An aspartate in a loop, beside a short and largely hydrophobic helix, marks this site on the ricin B lectin domain-containing protein of Pyrrhoderma noxium. The binder is a 94-residue miniprotein. All structures and binding effects here are computed from modelled interfaces, not measured.

Target sequence: MKYITLLFFALPSAIATIVPPSYLPPDDLYTIFNVGYGNRVLDDQGDFSPGRPIESKIRYPDSTSSNTKWLIRGVTFDETEGRNVSIRSQDAERNNHDTGGFVGINGSDIIEHETAVDWGIVPVKDTKEQFMIIKHGYALSALPGSNNSDRWPLAAQEINSTNLFQQWVFVPMNQVLVYMSENNLV

Starting binder sequence: MSKKIKVIINGEEYEIPEDEIGERVLELLNKKGDAASAEFEKDGELRRIYISKDEDDPDLFTAVIVRTPADGKDDKREKELLEVRLEEFKKLFE

Predicted structure:
């Protein structure tokens, strides 16, 4: 049986030469921080209502919910589009829903979608930890909102890789407090 | 006689007697969520502790302890990052 593995080893070696770089976010559960509004994260508001806006929300170090935790799942890599992934609320996943909780797009609106929507996760040049979340020439972008609100809008905007509000950090759940400490958010 | 200390457990405020703080915070994290903070004075320092319960391992916590000297300014704050197992959790408050 050992030498069946030897044949299989040769096949993985050939496949390994096209595996995406390790700095791209793997399938995992993340808190997704905006670079431009550094204390704000993707949040789905909790209810599974198709077409409802997804927002950025202040991430307090002593408060979190499944609405700010996002499952990344993908199967492909594209050198120009990055890693193709779906992005789904942990809240939707825990409730055993077959549908809902996916980050989606309708025009310029970033909305809760019933089915998986593929997004490209593309590294920002000259960074190794910051990514754009793109689809069809548009990037998921944080917009300003009311100073009295913990929740601010998102939009799909034309890709601009120098725009910090189109840049995101995918922080694994066991690293969120580390990330916040390193960025003086605690 | 026992001071009550303000603690936030996953966004909700509690007042906990100082001599029960480690035990009570642990209990509340297990029941109500996975993020907390507490602020108290000890040994001439103001201490703020931020705690995150691990998503997968119920016995593992990440903590950041922020210490501000009693006579100090915010620019003299020191931060300590810890990984703490359940059996040593109460030591965070010592």
């Amino acid at each position: 049986m050992k030498y069946i593995t030897l044949l299989f080893f040769a096949l993985p070696s050939a496949i390994a030469t096209i595996v995406p770089p390790s700095y791209l976010p793997p399938d995992d559960l993340y808190t997704i921080f905006n670079v431009g509004y550094g204390n704000r994260v993707l949040d789905d508001q909790g209810d599974f209502s198709p077409g409802r806006p997804i927002e950025s929300k202040i991430r307090y170090p002593d408060s979190t919910s499944s609405n700010t935790k996002w499952l990344i799942r993908g199967v492909t890599f594209d050198e120009t589009e990055g890693r193709n992934v779906s992005i789904r609320s942990q809240d939707a996943e825990r409730n055993n829903h077959d549908t809902g909780g996916f980050v989606g797009i309708n025009g310029s609106d970033i909305i809760e979608h019933e089915t998986a929507v593929d997004w490209g996760i593309v590294p920002v040049k000259d960074t190794k930890e910051q990514f754009m979340i793109i689809k069809h020439g548009y990037a998921l972008s944080a917009l300003p909102g009311s100073n009295n609100s913990d929740r601010w809008p998102l939009a799909a905007q034309e890709i601009n890789s120098t725009n910090l509000f189109q840049q995101w950090v995918f922080v694994p759940m066991n690293q969120v407090l580390v990330y916040m400490s390193e960025n003086n958010l605690v | 006689m026992s001071k009550k200390i303000k603690v936030i457990i996953n966004g909700e405020e509690y007042e906990i007697p100082e001599d029960e703080i480690g035990e009570r915070v642990l209990e509340l994290l297990n029941k109500k969520g996975d993020a907390a903070s507490a602020e108290f004075e000890k040994d001439g320092e103001l201490r703020r502790i931020y705690i995150s319960k691990d998503e997968d391992d119920p016995d593992l916590f990440t903590a950041v302890i922020v210490r501000t000297p009693a006579d100090g300014k915010d620019d003299k704050r020191e931060k300590e990052l810890l990984e703490v197992r359940l059996e040593e959790f109460k030591k965070l408050f010592e």

The aspartate, target D62, touches binder I8, A35 and S37 and forms backbone hydrogen bonds with binder N10 and G11. Binder Y50, S52, T62 and V64 lie against L177 of the target helix. Each step mutates the parent, the best binder so far.

In the first step, A36V+E55S appears to hurt predicted binding severely. Loop residue E55 lies against target L29 and M173, forms salt bridges with K69 and R94, and hydrogen-bonds to Q90. Serine seems too short to replace it and only grazes target N174. Strand position 36 stays marginal to target D62, while binder I8 and N10 lose their contacts.

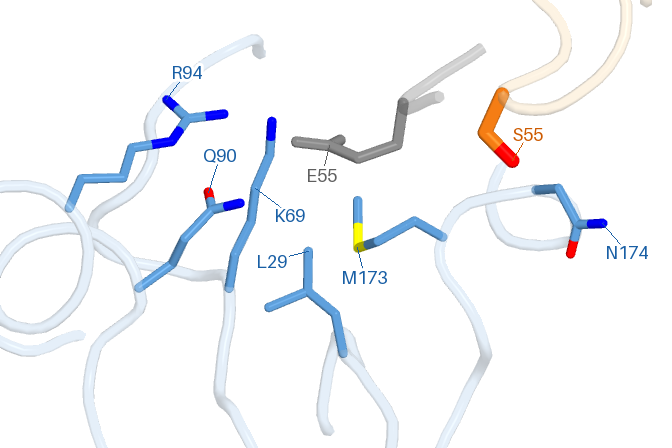
E55S near target L29, K69, Q90, R94, M173 and N174, with the old side chain gray, the new one orange and target residues blue. Throughout, dashed lines are the polar contacts of just the one model drawn; a bond that most other predictions lack is treated as absent in the text.

S52Q+T62I is predicted to make a looser binder than the parent. Both strand positions keep target L177; Q52 adds hydrogen bonds to target R59 and the M173 backbone, and I62 reaches N174. Binder I8 and N10 release the target's D62 loop, which may outweigh these gains.

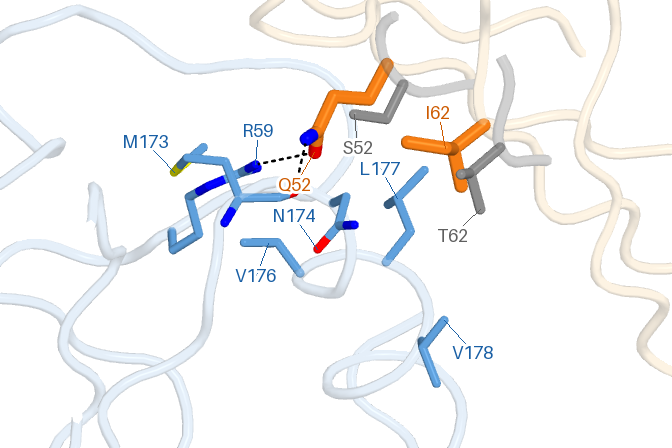
S52Q+T62I with target R59, M173, N174 and L177.

With I8P+S52D, engagement is expected to be greatly impaired. D52 gains a salt bridge to target R59, but P8 no longer touches target D62, and binder N10 and G11 lose their backbone hydrogen bonds. Proline, lacking an amide hydrogen, may distort the first strand and the following loop.

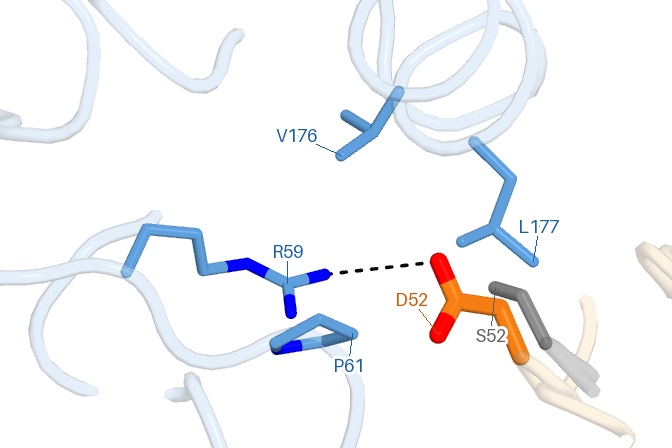
S52D with target R59, P61 and L177.

The A35R+V64A variant performs far worse than the parent in the model. A35 normally rests on target D62 and S63, and V64 on L177, S181 and V186. The mutations add charge at one strand position and remove hydrophobic bulk at the other, but no reliable complex emerges to show which matters.

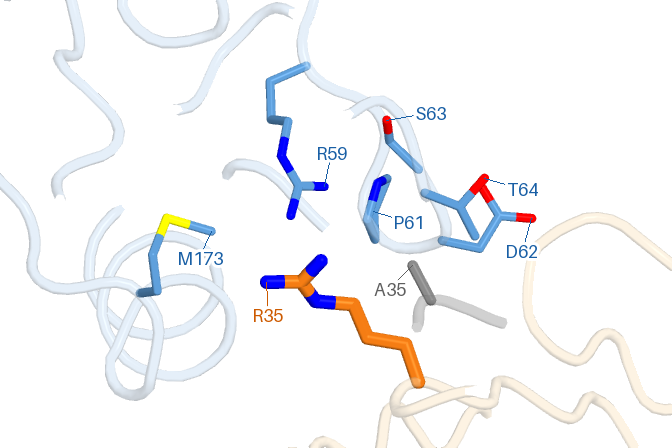
A35R with target R59, D62, S63 and T64.

For N10L+Y50W, predicted binding is sharply down. Tryptophan keeps tyrosine's contacts with target P61, L177 and V186. Leucine touches target D62 but lacks N10's hydrogen bonds to the D62 and T64 backbone, and binder I8 and G11 also disengage. The loop is the likelier culprit, although neither mutation is tested alone.

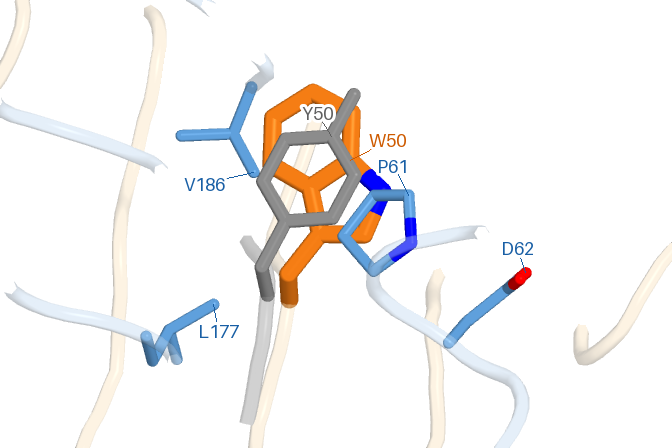
Y50W with target P61, D62, L177 and V186.

S52W+V64M strongly impairs modelled binding. W52 spreads across target R59, P61, M173, V176 and L177, while M64 keeps S181 but loses L177 and V186. The broad indole contact apparently cannot make up for the loss of valine's compact fit.

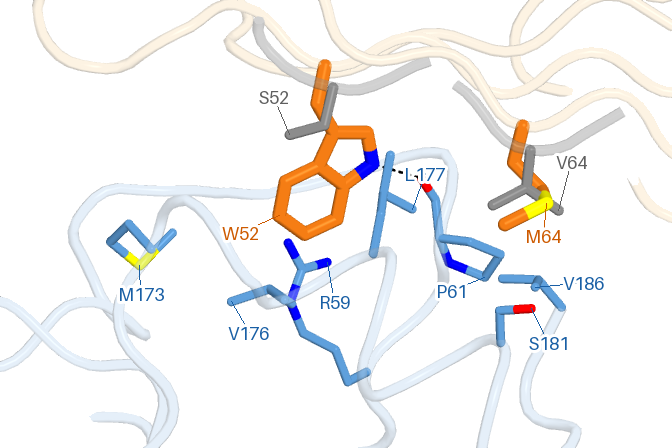
S52W+V64M with target R59, P61, M173, L177, S181 and V186.

A36R+V64T seems, by prediction, to hurt binding badly. Arginine replaces an alanine that only brushes target D62, and threonine keeps valine's shape while bringing a hydroxyl toward target L177 and V186. That polarity may be unwelcome, but the binder's placement is too uncertain to tell.

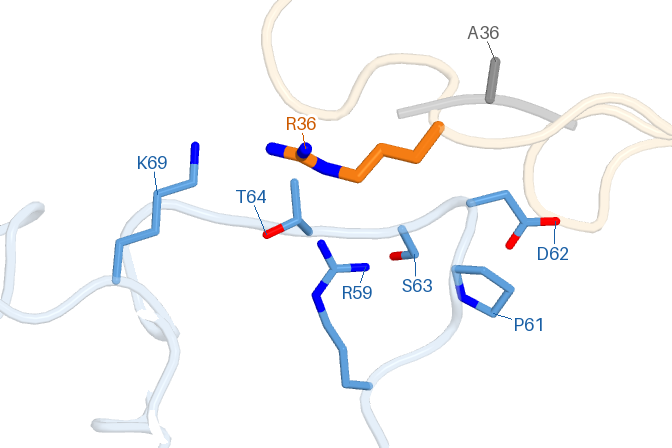
A36R, laid onto the parent's pose, with target P61, D62, S63 and T64.

S52F+E55P is predicted to bind more loosely than the parent. F52 adds target T64 and M173 to its L177 contact. P55 touches target M173 and N174 but gives up L29 and glutamate's polar bonds, a loss that may exceed what the ring gains.

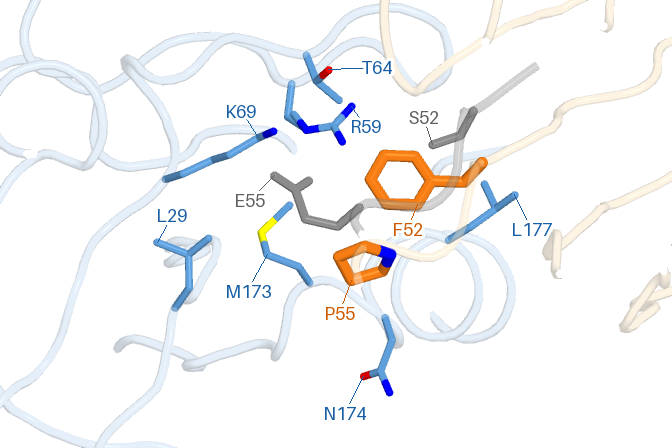
S52F+E55P with target L29, T64, K69, M173, N174 and L177.

If the binder takes on D34Q+A35I, its engagement is expected to be much weaker. Neutral Q34 loses the loop's salt bridge to target K69. I35 contacts target D62 and T64 instead of D62 and S63, while binder I8 detaches and N10 loses its hydrogen bonds. Either the missing charge or isoleucine's branching near the backbone could be responsible.

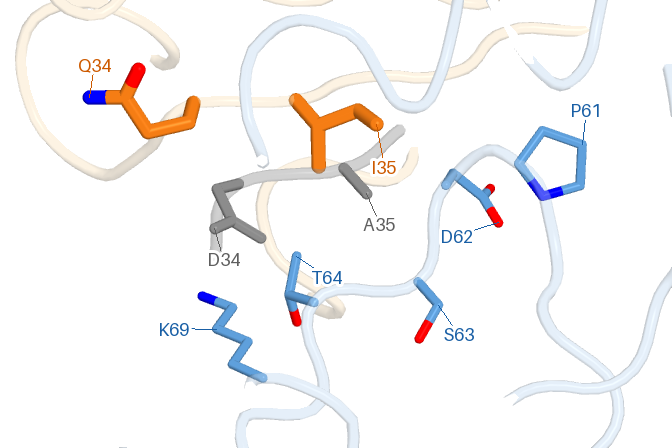
D34Q+A35I with target D62, S63, T64 and K69.

E55N+A63F fares far worse than the parent in the prediction. N55 touches only target N174, abandoning all of glutamate's partners. Strand residue A63 skims target L177, but the larger F63 finds no lasting contact, and binder I8 and N10 again let go. None of the mutations so far is carried forward.

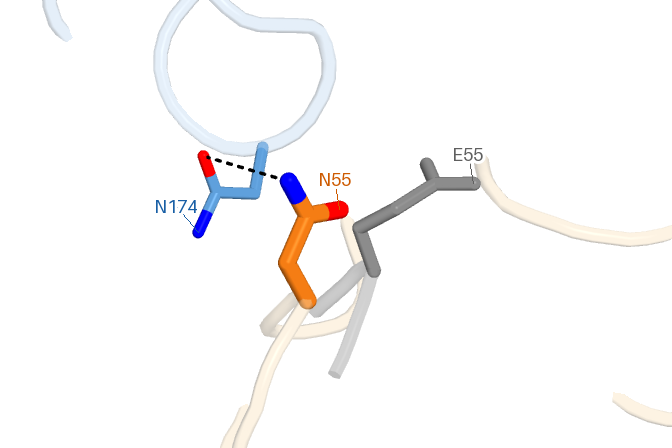
E55N with target N174, the old binder laid onto the new pose.

For A35L+E55Y, predicted binding is up. L35 keeps target D62 and S63 and adds T64. Y55 forgoes the salt bridges but stays against target L29, and its backbone hydrogen-bonds to N174, which binder D56 now also engages. Reaching L29, as serine, proline and asparagine do not, may matter more than charge, though the credit cannot be divided between the mutations. This variant becomes the parent.

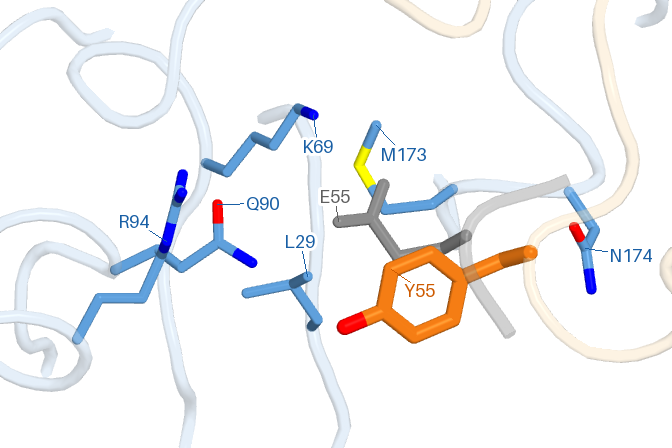
E55Y with target L29, K69, Q90, R94, M173 and N174.

I51F+D56Q greatly impairs modelled binding. Q56 loses the loop's new hydrogen bond to target N174, while strand position 51 remains peripheral to target L177. Binder I8, N10 and G11 also lose contacts with target D62, perhaps because the bulkier ring shifts the sheet. The parent stands.

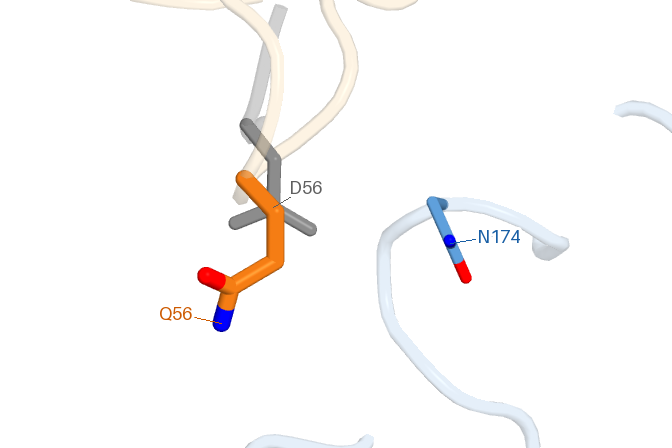
D56Q with target N174.

S37K+Y50I appears to hurt predicted binding severely. The mutations remove the serine that hydrogen-bonds to target D62 and the ring spanning target P61, L177 and V186. Lysine could in principle pair with the aspartate, but the model finds no dependable arrangement, and the pair is dropped.

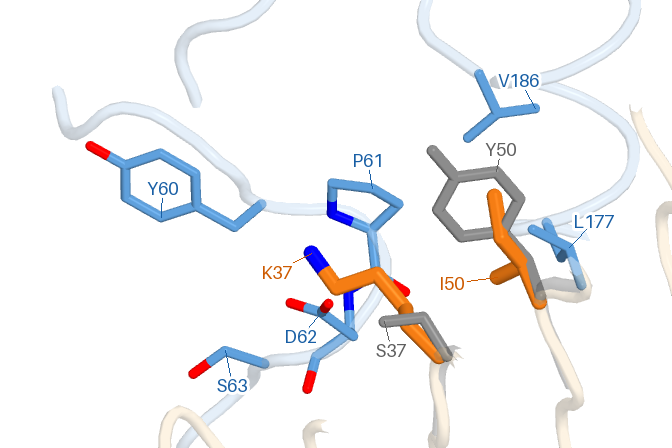
S37K+Y50I, laid onto the parent's pose, with target P61, D62, L177 and V186.

V64F+V66A is predicted to make a much looser binder and is also dropped. V64 sits on target L177 and V186, whereas V66, on the same strand, has no consistent target contact. Phenylalanine may crowd the patch or alanine may weaken the sheet; the modelled complex is too uncertain to decide.

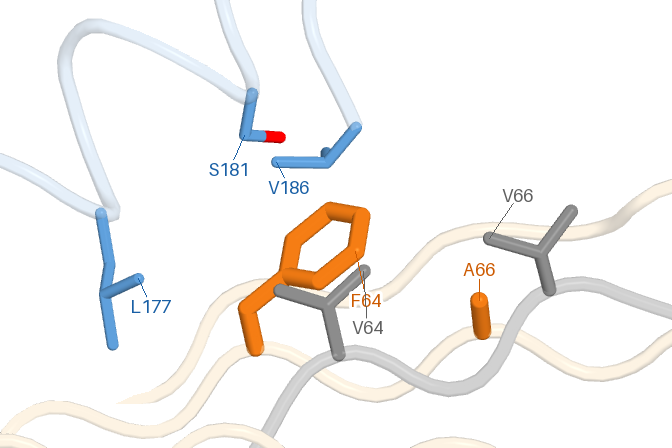
V64F+V66A with target L177, S181 and V186.

With Y50M+D54W, engagement is expected to fall steeply, so the parent is kept. Flexible methionine replaces the ring on target P61, L177 and V186, and tryptophan replaces a loop aspartate that hydrogen-bonds to target N174. Either loss could matter, and no trustworthy placement is available to inspect.

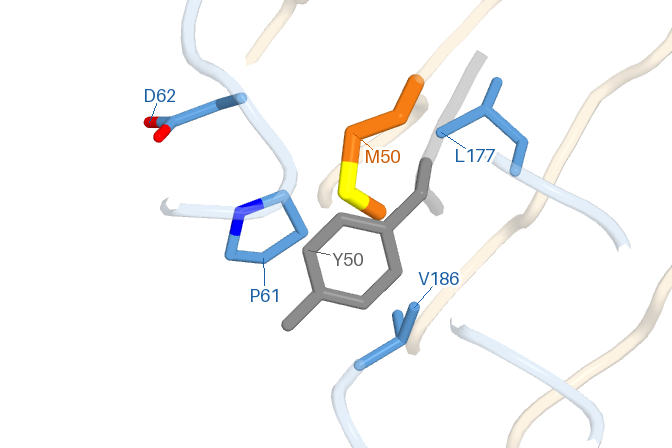
Y50M with target P61, D62, L177 and V186.

The L35F+I51V variant performs better than the parent in the model. F35 keeps target D62 but trades S63 and T64 for M173, V176 and L177, and binder Y55 gains M173. V51 remains peripheral. Binder I8, N10 and G11 lose contacts with target D62, so these are evidently dispensable here. A ring bridging the target's loop and helix plausibly compensates, although L35F is not tested alone. Both mutations are kept.

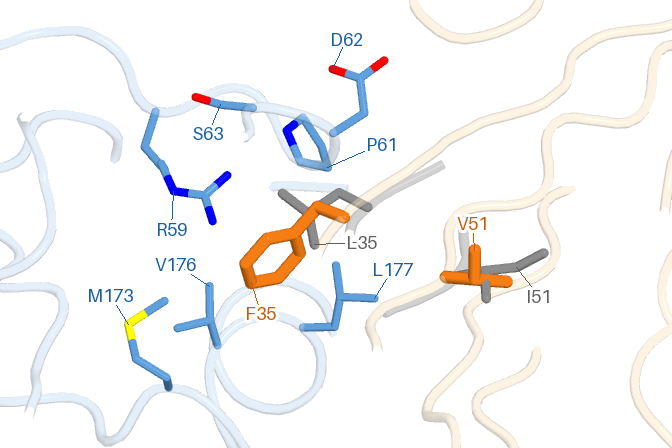
L35F+I51V with target D62, S63, M173, V176 and L177.

The best design overall is the starting binder with A35F+I51V+E55Y. It has a confidently modelled interface and is predicted to bind better than the start.

Final binder sequence: MSKKIKVIINGEEYEIPEDEIGERVLELLNKKGDFASAEFEKDGELRRIYVSKDYDDPDLFTAVIVRTPADGKDDKREKELLEVRLEEFKKLFE

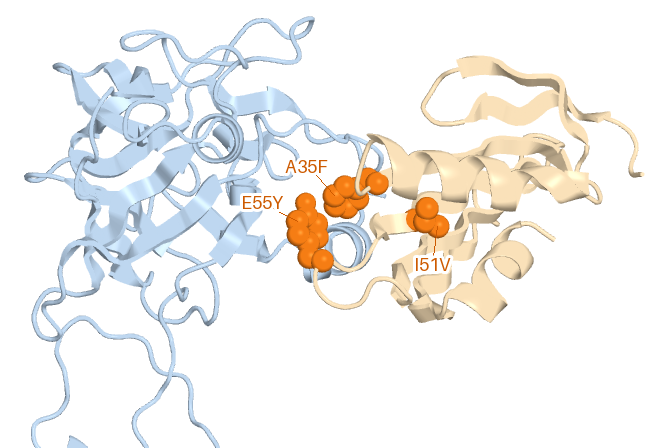
The final complex, with the target pale blue, the binder pale orange and side chains that differ from the start as orange spheres.

For this target, the predictions favor hydrophobic cover of the helix, bordered by polar contacts. Binder position 35 suits leucine or, better, phenylalanine reaching target M173, V176 and L177, and position 55 suits tyrosine against target L29 and M173. Binder Y50 and the compact V64 are best retained over the patch formed by target P61, L177 and V186. Around them, binder D34 pairs with target K69, S37 hydrogen-bonds to target D62, and D54 and D56 engage target N174. Binder K79 and L81 hold the helix's far end from start to finish, though neither is varied.

The predictions disfavor enlarging binder S52 even when contacts are gained, replacing Y50 or V64, placing arginine or isoleucine at 35, shortening the side chain at 55, and removing the aspartates at 34, 54 and 56. Because every mutation comes paired with another, these preferences remain inferences about individual positions.